Mutational analysis of a minibinder against a Mucor YCII-related domain-containing protein

The starting design is an 85-residue minibinder that lays its first strand and second helix against a YCII-related domain-containing protein from Mucor. All structures and outcomes, whether gains, losses or no change, are computational predictions rather than measurements.

Target sequence: MTDKHHFMVVLHDYTDSGALDRRLSVRDKHLQGALKAESEGNLLVGGAILDNHESSKMKGSVLLLAAKSIEEIDDMIIQDPYYKAKVWEKWEVYPIKW

Starting binder sequence: DNLDEDLKGLKPDKKNRPGPIVLFMPPSKIEKLPIVIKVALLLMYKFALIARVIIEKDGRIDIVLSDKKISKEEAEEIADNTPGF

Computed backbone of the complex, before any changes:
Amino acid sequence: MTDKHHFMVVLHDYTDSGALDRRLSVRDKHLQGALKAESEGNLLVGGAILDNHESSKMKGSVLLLAAKSIEEIDDMIIQDPYYKAKVWEKWEVYPIKW
Amino acid sequence: DNLDEDLKGLKPDKKNRPGPIVLFMPPSKIEKLPIVIKVALLLMYKFALIARVIIEKDGRIDIVLSDKKISKEEAEEIADNTPGF
Repeated sequence: MTDKHHFMVVLHDYTDSGALDRRLSVRDKHLQGALKAESEGNLLVGGAILDNHESSKMKGSVLLLAAKSIEEIDDMIIQDPYYKAKVWEKWEVYPIKW
Repeated sequence: DNLDEDLKGLKPDKKNRPGPIVLFMPPSKIEKLPIVIKVALLLMYKFALIARVIIEKDGRIDIVLSDKKISKEEAEEIADNTPGF
């Protein structure tokens, strides 16, 4: 049917002192949505970006998503609990052939 | 196959390198290993990272990307202490 494309998305958390707490407070909701997206074939890879080796505090995410366009990627991100709770501040989208 | 084209779309950013990145792959989805490896390679190129592959006791495969060489034990600790993405 309509072809989906693959995008690697690198997402960056807000840098204020409360950002990690907000991430942890909505993590279960985010992971629920991630499991649904994975079951639908829309999320292929998930990963955590950490601040350093010692603290291992999360400060971002990497996702490989299937979507029809970058516009749809942006829509998926702004609907995510991490965006709504002010965890994700900004992101880069890289089209990937798969 | 298409790696060269994907790499041209990434601009290397060695100045704004992240800390470690942990990629998660459950054992039930081993067929996705090639795409997880491709994502790891793209990130290694973009951020000048090195990869450590960990096979967990439950069969989960984690890939820990970092800006320095780390031991298996250090990589396992990082992955174990990362609660999600």

Binder strand 1 pairs with the target through backbone hydrogen bonds, from G19 and P20 to target L50, V22 to target A48, and F24 to target G46. Helix 2 sets I35, V39, L42 and L43 against a nonpolar surface that includes target M8, V45, V62, L64, I96 and W98. The binder's last residue, F85, lies among target L31, A34, L43, G46, G47, A48 and L63. Each variant is compared with the reference, the best design up to that point, which is initially the starting design.

1. I35->V + L42->K + F85->Y is disfavored by the calculation. In helix 2, V35 loses target V45 and L64 while picking up target L44, and K42 brings a charge against the nonpolar target M8 and I96. Y85 loses target L31, and one of its backbone hydrogen bonds moves from target Y82 to R23. Any of the three could be responsible.

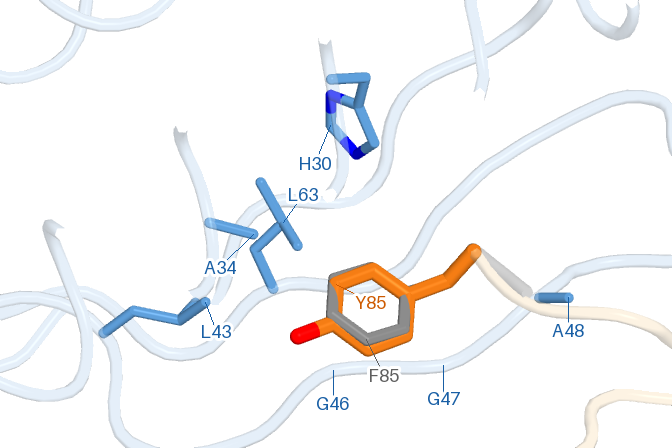
F85->Y beside target H30, A34, L43 and L63, with the old side chain gray, the new one orange and target residues blue. Each close-up shows one of several predicted models, with close polar atoms joined by dashes; the text counts only contacts that most of the models share.

2. L43->K is predicted to bind much more weakly. The leucine in helix 2 rests on target M8 and V62, whereas the lysine finds no lasting partner. The binder shifts and its N-terminal contacts with target I96 and K97 disappear, probably because this nonpolar patch accommodates a charge poorly.

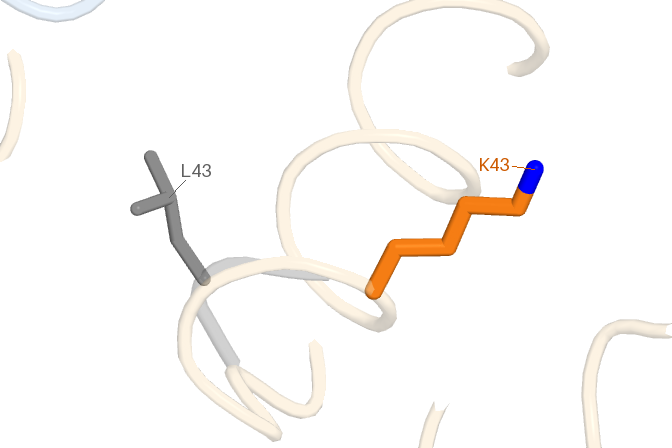
L43->K, with the old binder overlaid on the new pose and no target residue near enough to be drawn.

3. S66->A is predicted to be harmless. The serine in strand 3 lies against target H53, which the alanine only grazes. That contact appears to contribute little, and the reference is retained.

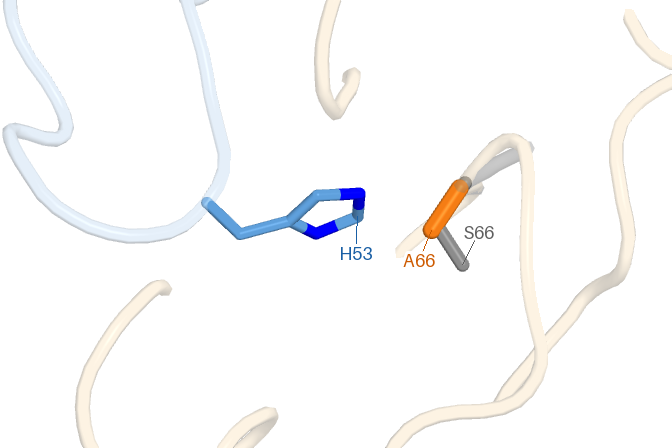
S66->A with target H53.

4. The calculation strongly disfavors I35->V + K38->Q + G84->N. In helix 2, K38 lies along target I96 and W98 and hydrogen-bonds to the backbone of target K97, but glutamine keeps only the W98 contact. V35 again loses target V45. A new backbone hydrogen bond from N84, near the C-terminus, to target R27 evidently does not compensate.

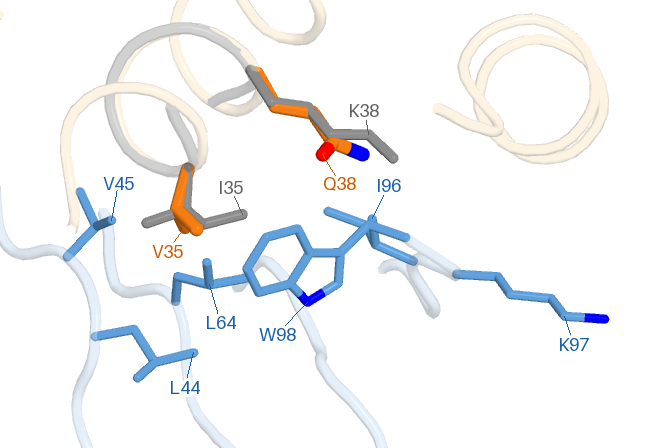
I35->V and K38->Q with target V45, L64, I96, K97 and W98.

5. V22->T is predicted to diminish binding. The strand's hydrogen bonding to target A48 persists, and only the contact of binder P83 with target R27 is lost, so the contacts explain little. Since threonine is nearly the shape of valine, its polar hydroxyl is a plausible cause.

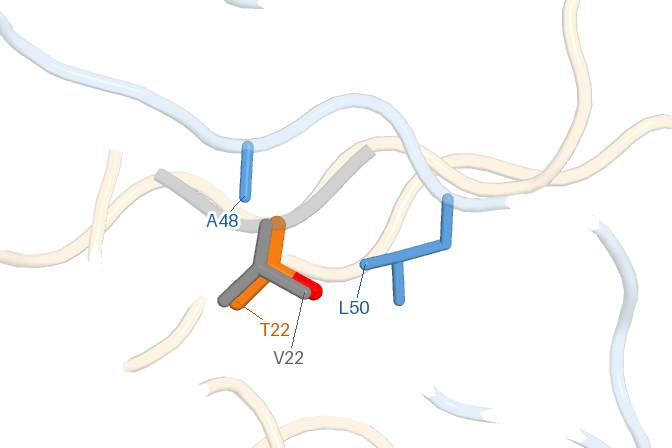
V22->T with target A48 and L50.

6. G19->M + F24->Y + K38->I is predicted to be very harmful. In strand 1, M19 gives up the backbone bond to target L50, while Y24 keeps the contacts of the phenylalanine. I38 still meets target W98 but has no side-chain donor for the backbone of target K97, and binder N2 and D6 also release the target's tail. The individual contributions are unresolved.

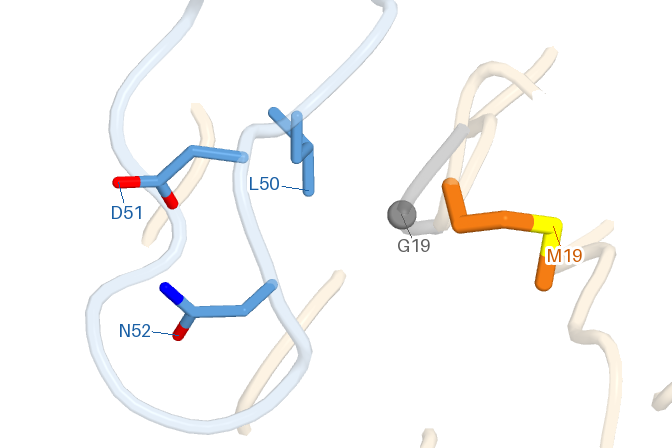
G19->M with target L50, D51 and N52.

7. For V22->E + K38->A + V39->I, binding is predicted to be far weaker. No reliable pose emerges, so new contacts cannot be assigned. The mutations put a charge in the pairing strand, remove the lysine that reaches target K97, and enlarge a side chain that sits on target V45 and L64, any of which might disrupt the fit.

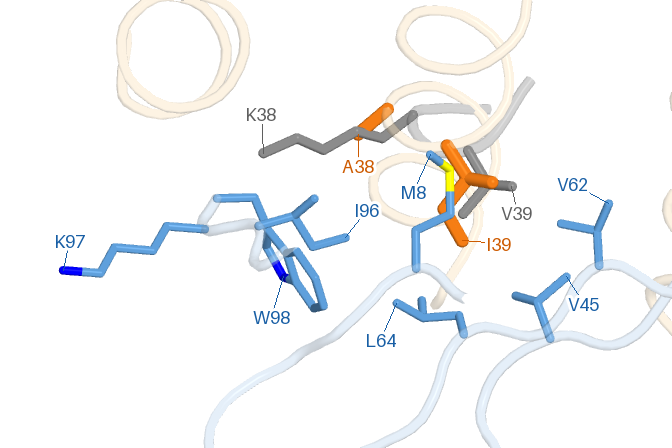
V39->I and K38->A with target V45, L64, I96, K97 and W98.

8. L23->V + F24->M + I78->V leaves predicted binding about the same and is not adopted. Position 23 only skims the target with either side chain. M24 keeps the backbone bond to target G46 but loses the packing on target G47, while V78 in helix 3 gains target H53. The aromatic ring at position 24 seems dispensable.

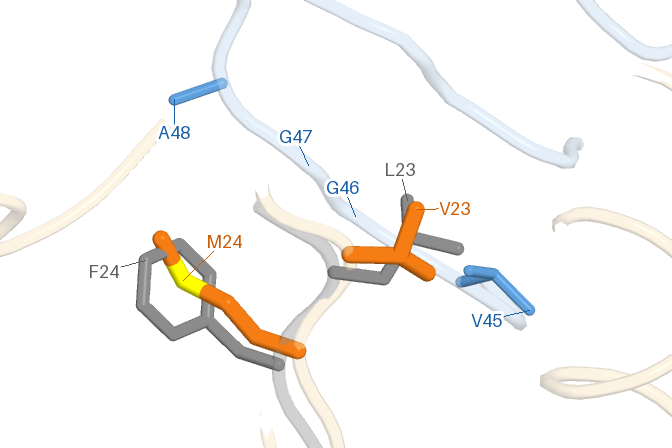
F24->M and L23->V with target V45, G46, G47 and A48.

9. I35->L is predicted to bind more weakly. Leucine keeps target L64 and W98 but trades target V45 for L44, as though moving the side chain's branch point spoils the fit. Both variants with I35->V also lose V45, suggesting that shape matters here as well as hydrophobicity.

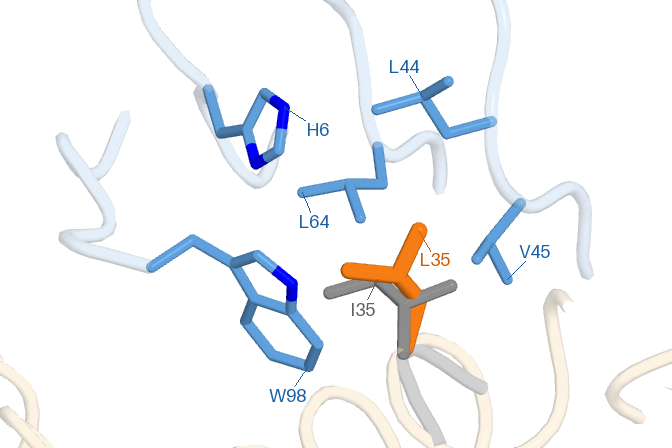
I35->L with target L44, V45, L64 and W98.

10. P18->W + G19->H + L42->I is strongly disfavored by the calculation. W18, just before strand 1, gains packing on target H12 and I49, but H19 loses the backbone bond to target L50. I42 retains target M8 and I96, although binder I35 slips off target V45. The bulky pair may crowd the start of the strand, but neither mutation is tested alone.

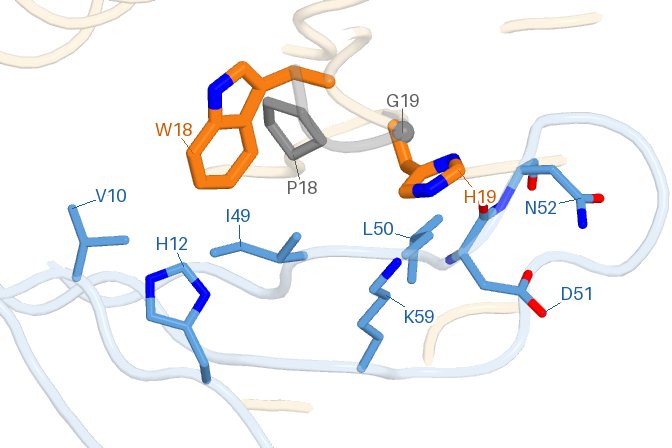
G19->H and P18->W with target H12, I49, L50, D51 and N52.

11. The calculation is indifferent to D67->E, and the reference stands. This loop position goes from brushing target H53 to having no persistent contact. Binder S66 and K68 also leave H53, again suggesting that their contacts are peripheral.

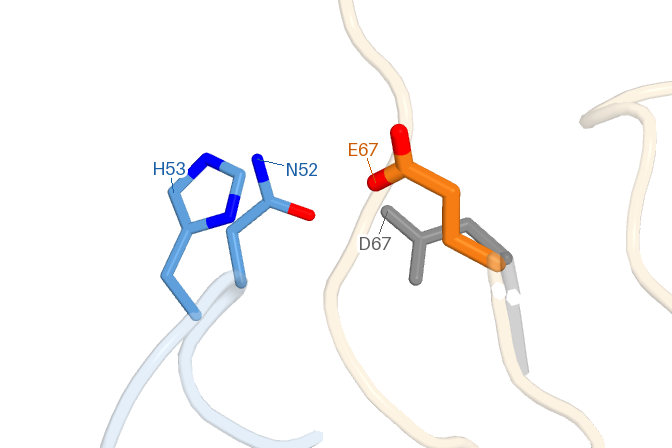
D67->E with target N52 and H53.

12. L43->D is predicted to diminish binding sharply. Aspartate loses target V62 and hardly reaches target M8, and binder N2 and D6 detach from the target's tail. With both charges disfavored, the likely requirement is a nonpolar side chain.

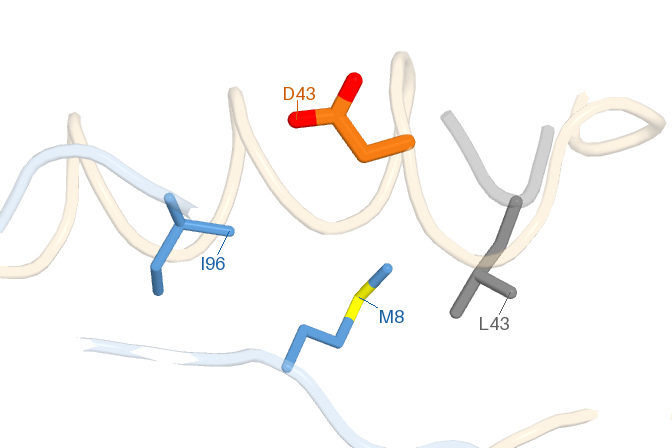
L43->D with target M8 and I96, the old binder overlaid on the new pose.

13. G19->S has essentially no predicted effect and is not kept. The backbone bond to target L50 is lost, and packing on target I49 passes from binder I21 to P18. Losing that bond is therefore unlikely, by itself, to explain variants 6 and 10.

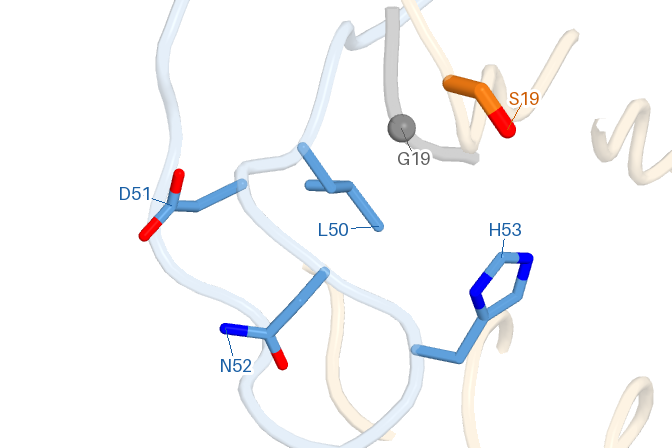
G19->S with target L50, D51, N52 and H53.

14. K38->P is predicted to be severely harmful. Proline keeps target W98 but loses target I96 and the hydrogen bond to target K97, while binder P34 and I35 each lose a contact. It may also distort helix 2. All four replacements of K38 occur in strongly disfavored variants, consistent with a need for the lysine, although only this one is tested alone.

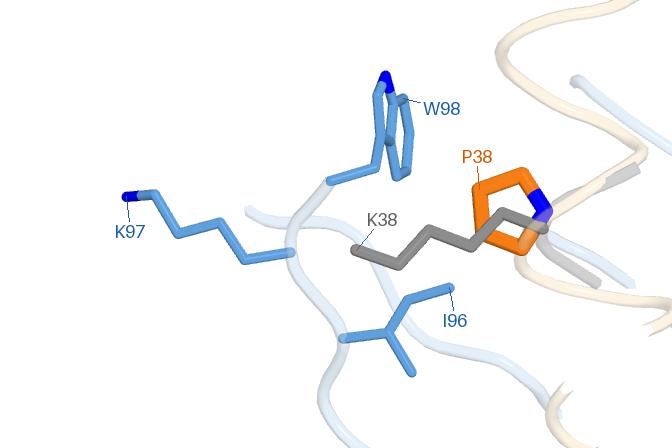
K38->P with target I96, K97 and W98.

15. I70->L is predicted to be harmless, but is not carried forward. This loop residue loses its marginal contact with target H53, and binder P20 moves from target N52 and H53 to S55. The backbone bond from binder F24 to target G46 also disappears without evident cost.

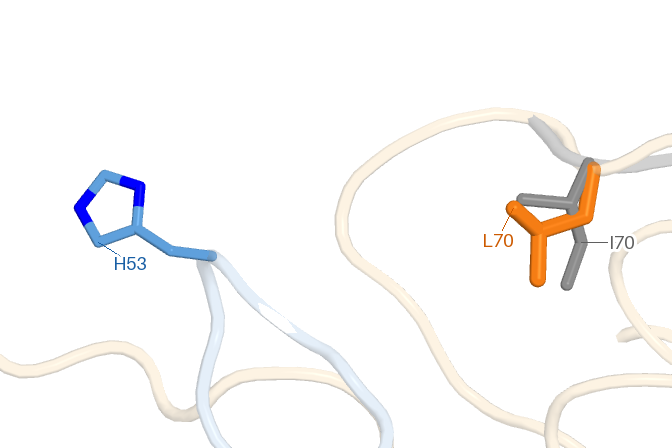
I70->L with target H53.

16. P20->I is predicted to boost binding and becomes the reference. Isoleucine keeps the backbone bond to target L50 and the packing on target L50 and H53, while binder G19 gains backbone bonds to target D51 and H53, and P18 settles on target I49. Unlike proline, isoleucine has a backbone NH and favors strands, which may let this segment pair more fully.

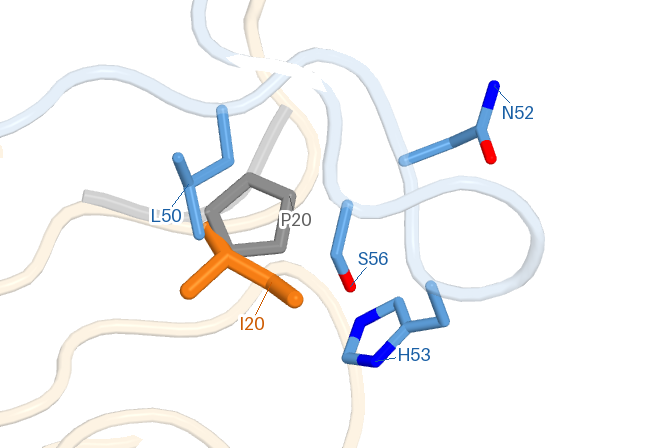
P20->I with target L50, N52, H53 and S56.

17. N2->D + V22->L + F24->S is favored by the calculation over the P20->I reference and replaces it. D2 stays against target K97, where a negative charge is complementary. L22 maintains the backbone pairing with target A48 and, unlike the threonine and glutamate tried earlier, is nonpolar. S24 loses the bond to target G46, while binder K32 gains a salt bridge to target E38. The gain cannot be assigned to one mutation.

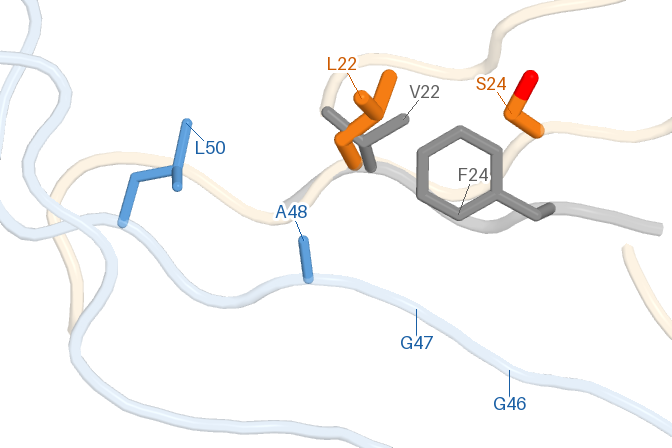
V22->L and F24->S with target G46, G47, A48 and L50.

18. G9->A + K11->F + P18->E is predicted to bind far more weakly than the updated reference. Positions 9 and 11 lose their glancing contacts with target Y94, and E18 loses the proline's packing on target I49. Binder D2 and D6 also leave target I96 and K97. A displaced N-terminal segment could account for this, though the responsible mutation is unknown.

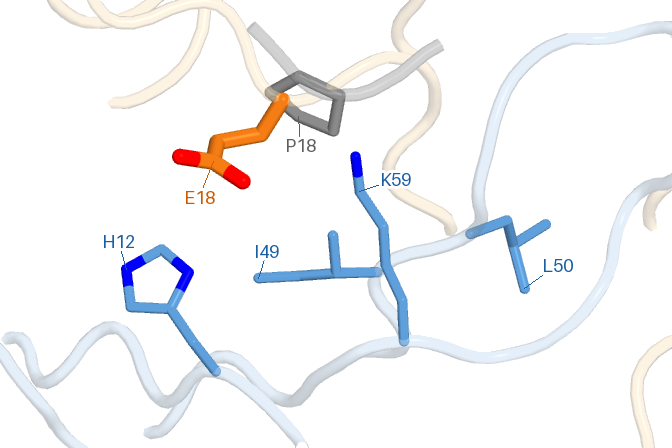
P18->E with target H12, I49, L50 and K59.

The best design overall is variant 17, which carries N2->D + P20->I + V22->L + F24->S. It is predicted to bind much more tightly than the starting design, and its interface is modelled with confidence.

Final binder sequence: DDLDEDLKGLKPDKKNRPGIILLSMPPSKIEKLPIVIKVALLLMYKFALIARVIIEKDGRIDIVLSDKKISKEEAEEIADNTPGF

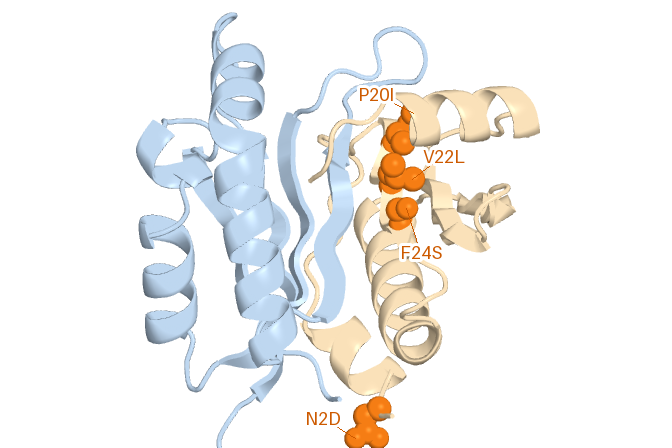
The final complex, with the target pale blue, the binder pale orange and side chains that differ from the start shown as orange spheres.

The predictions favor a binder that pairs a strand with target A48 to D51 and covers the adjacent nonpolar surface with a helix. In the strand, they prefer isoleucine to proline at position 20 and a nonpolar residue at 22, while 24 needs no aromatic ring. In the helix, the clearest preferences are I35 on target V45, L64 and W98, L43 on target M8 and V62, and K38 reaching the backbone of target K97.

Binder V39, L42 and F85 supply further nonpolar packing, though they are changed only alongside other mutations. Around this core, the final model places acidic binder residues near target K97 and lysines near target E38 and E92, while binder positions 66, 67 and 70 tolerate conservative changes. The calculations argue against a charge at 43, proline at 38, leucine at 35 and threonine at 22, and less directly against any other replacement of K38 or bulky residues at 19.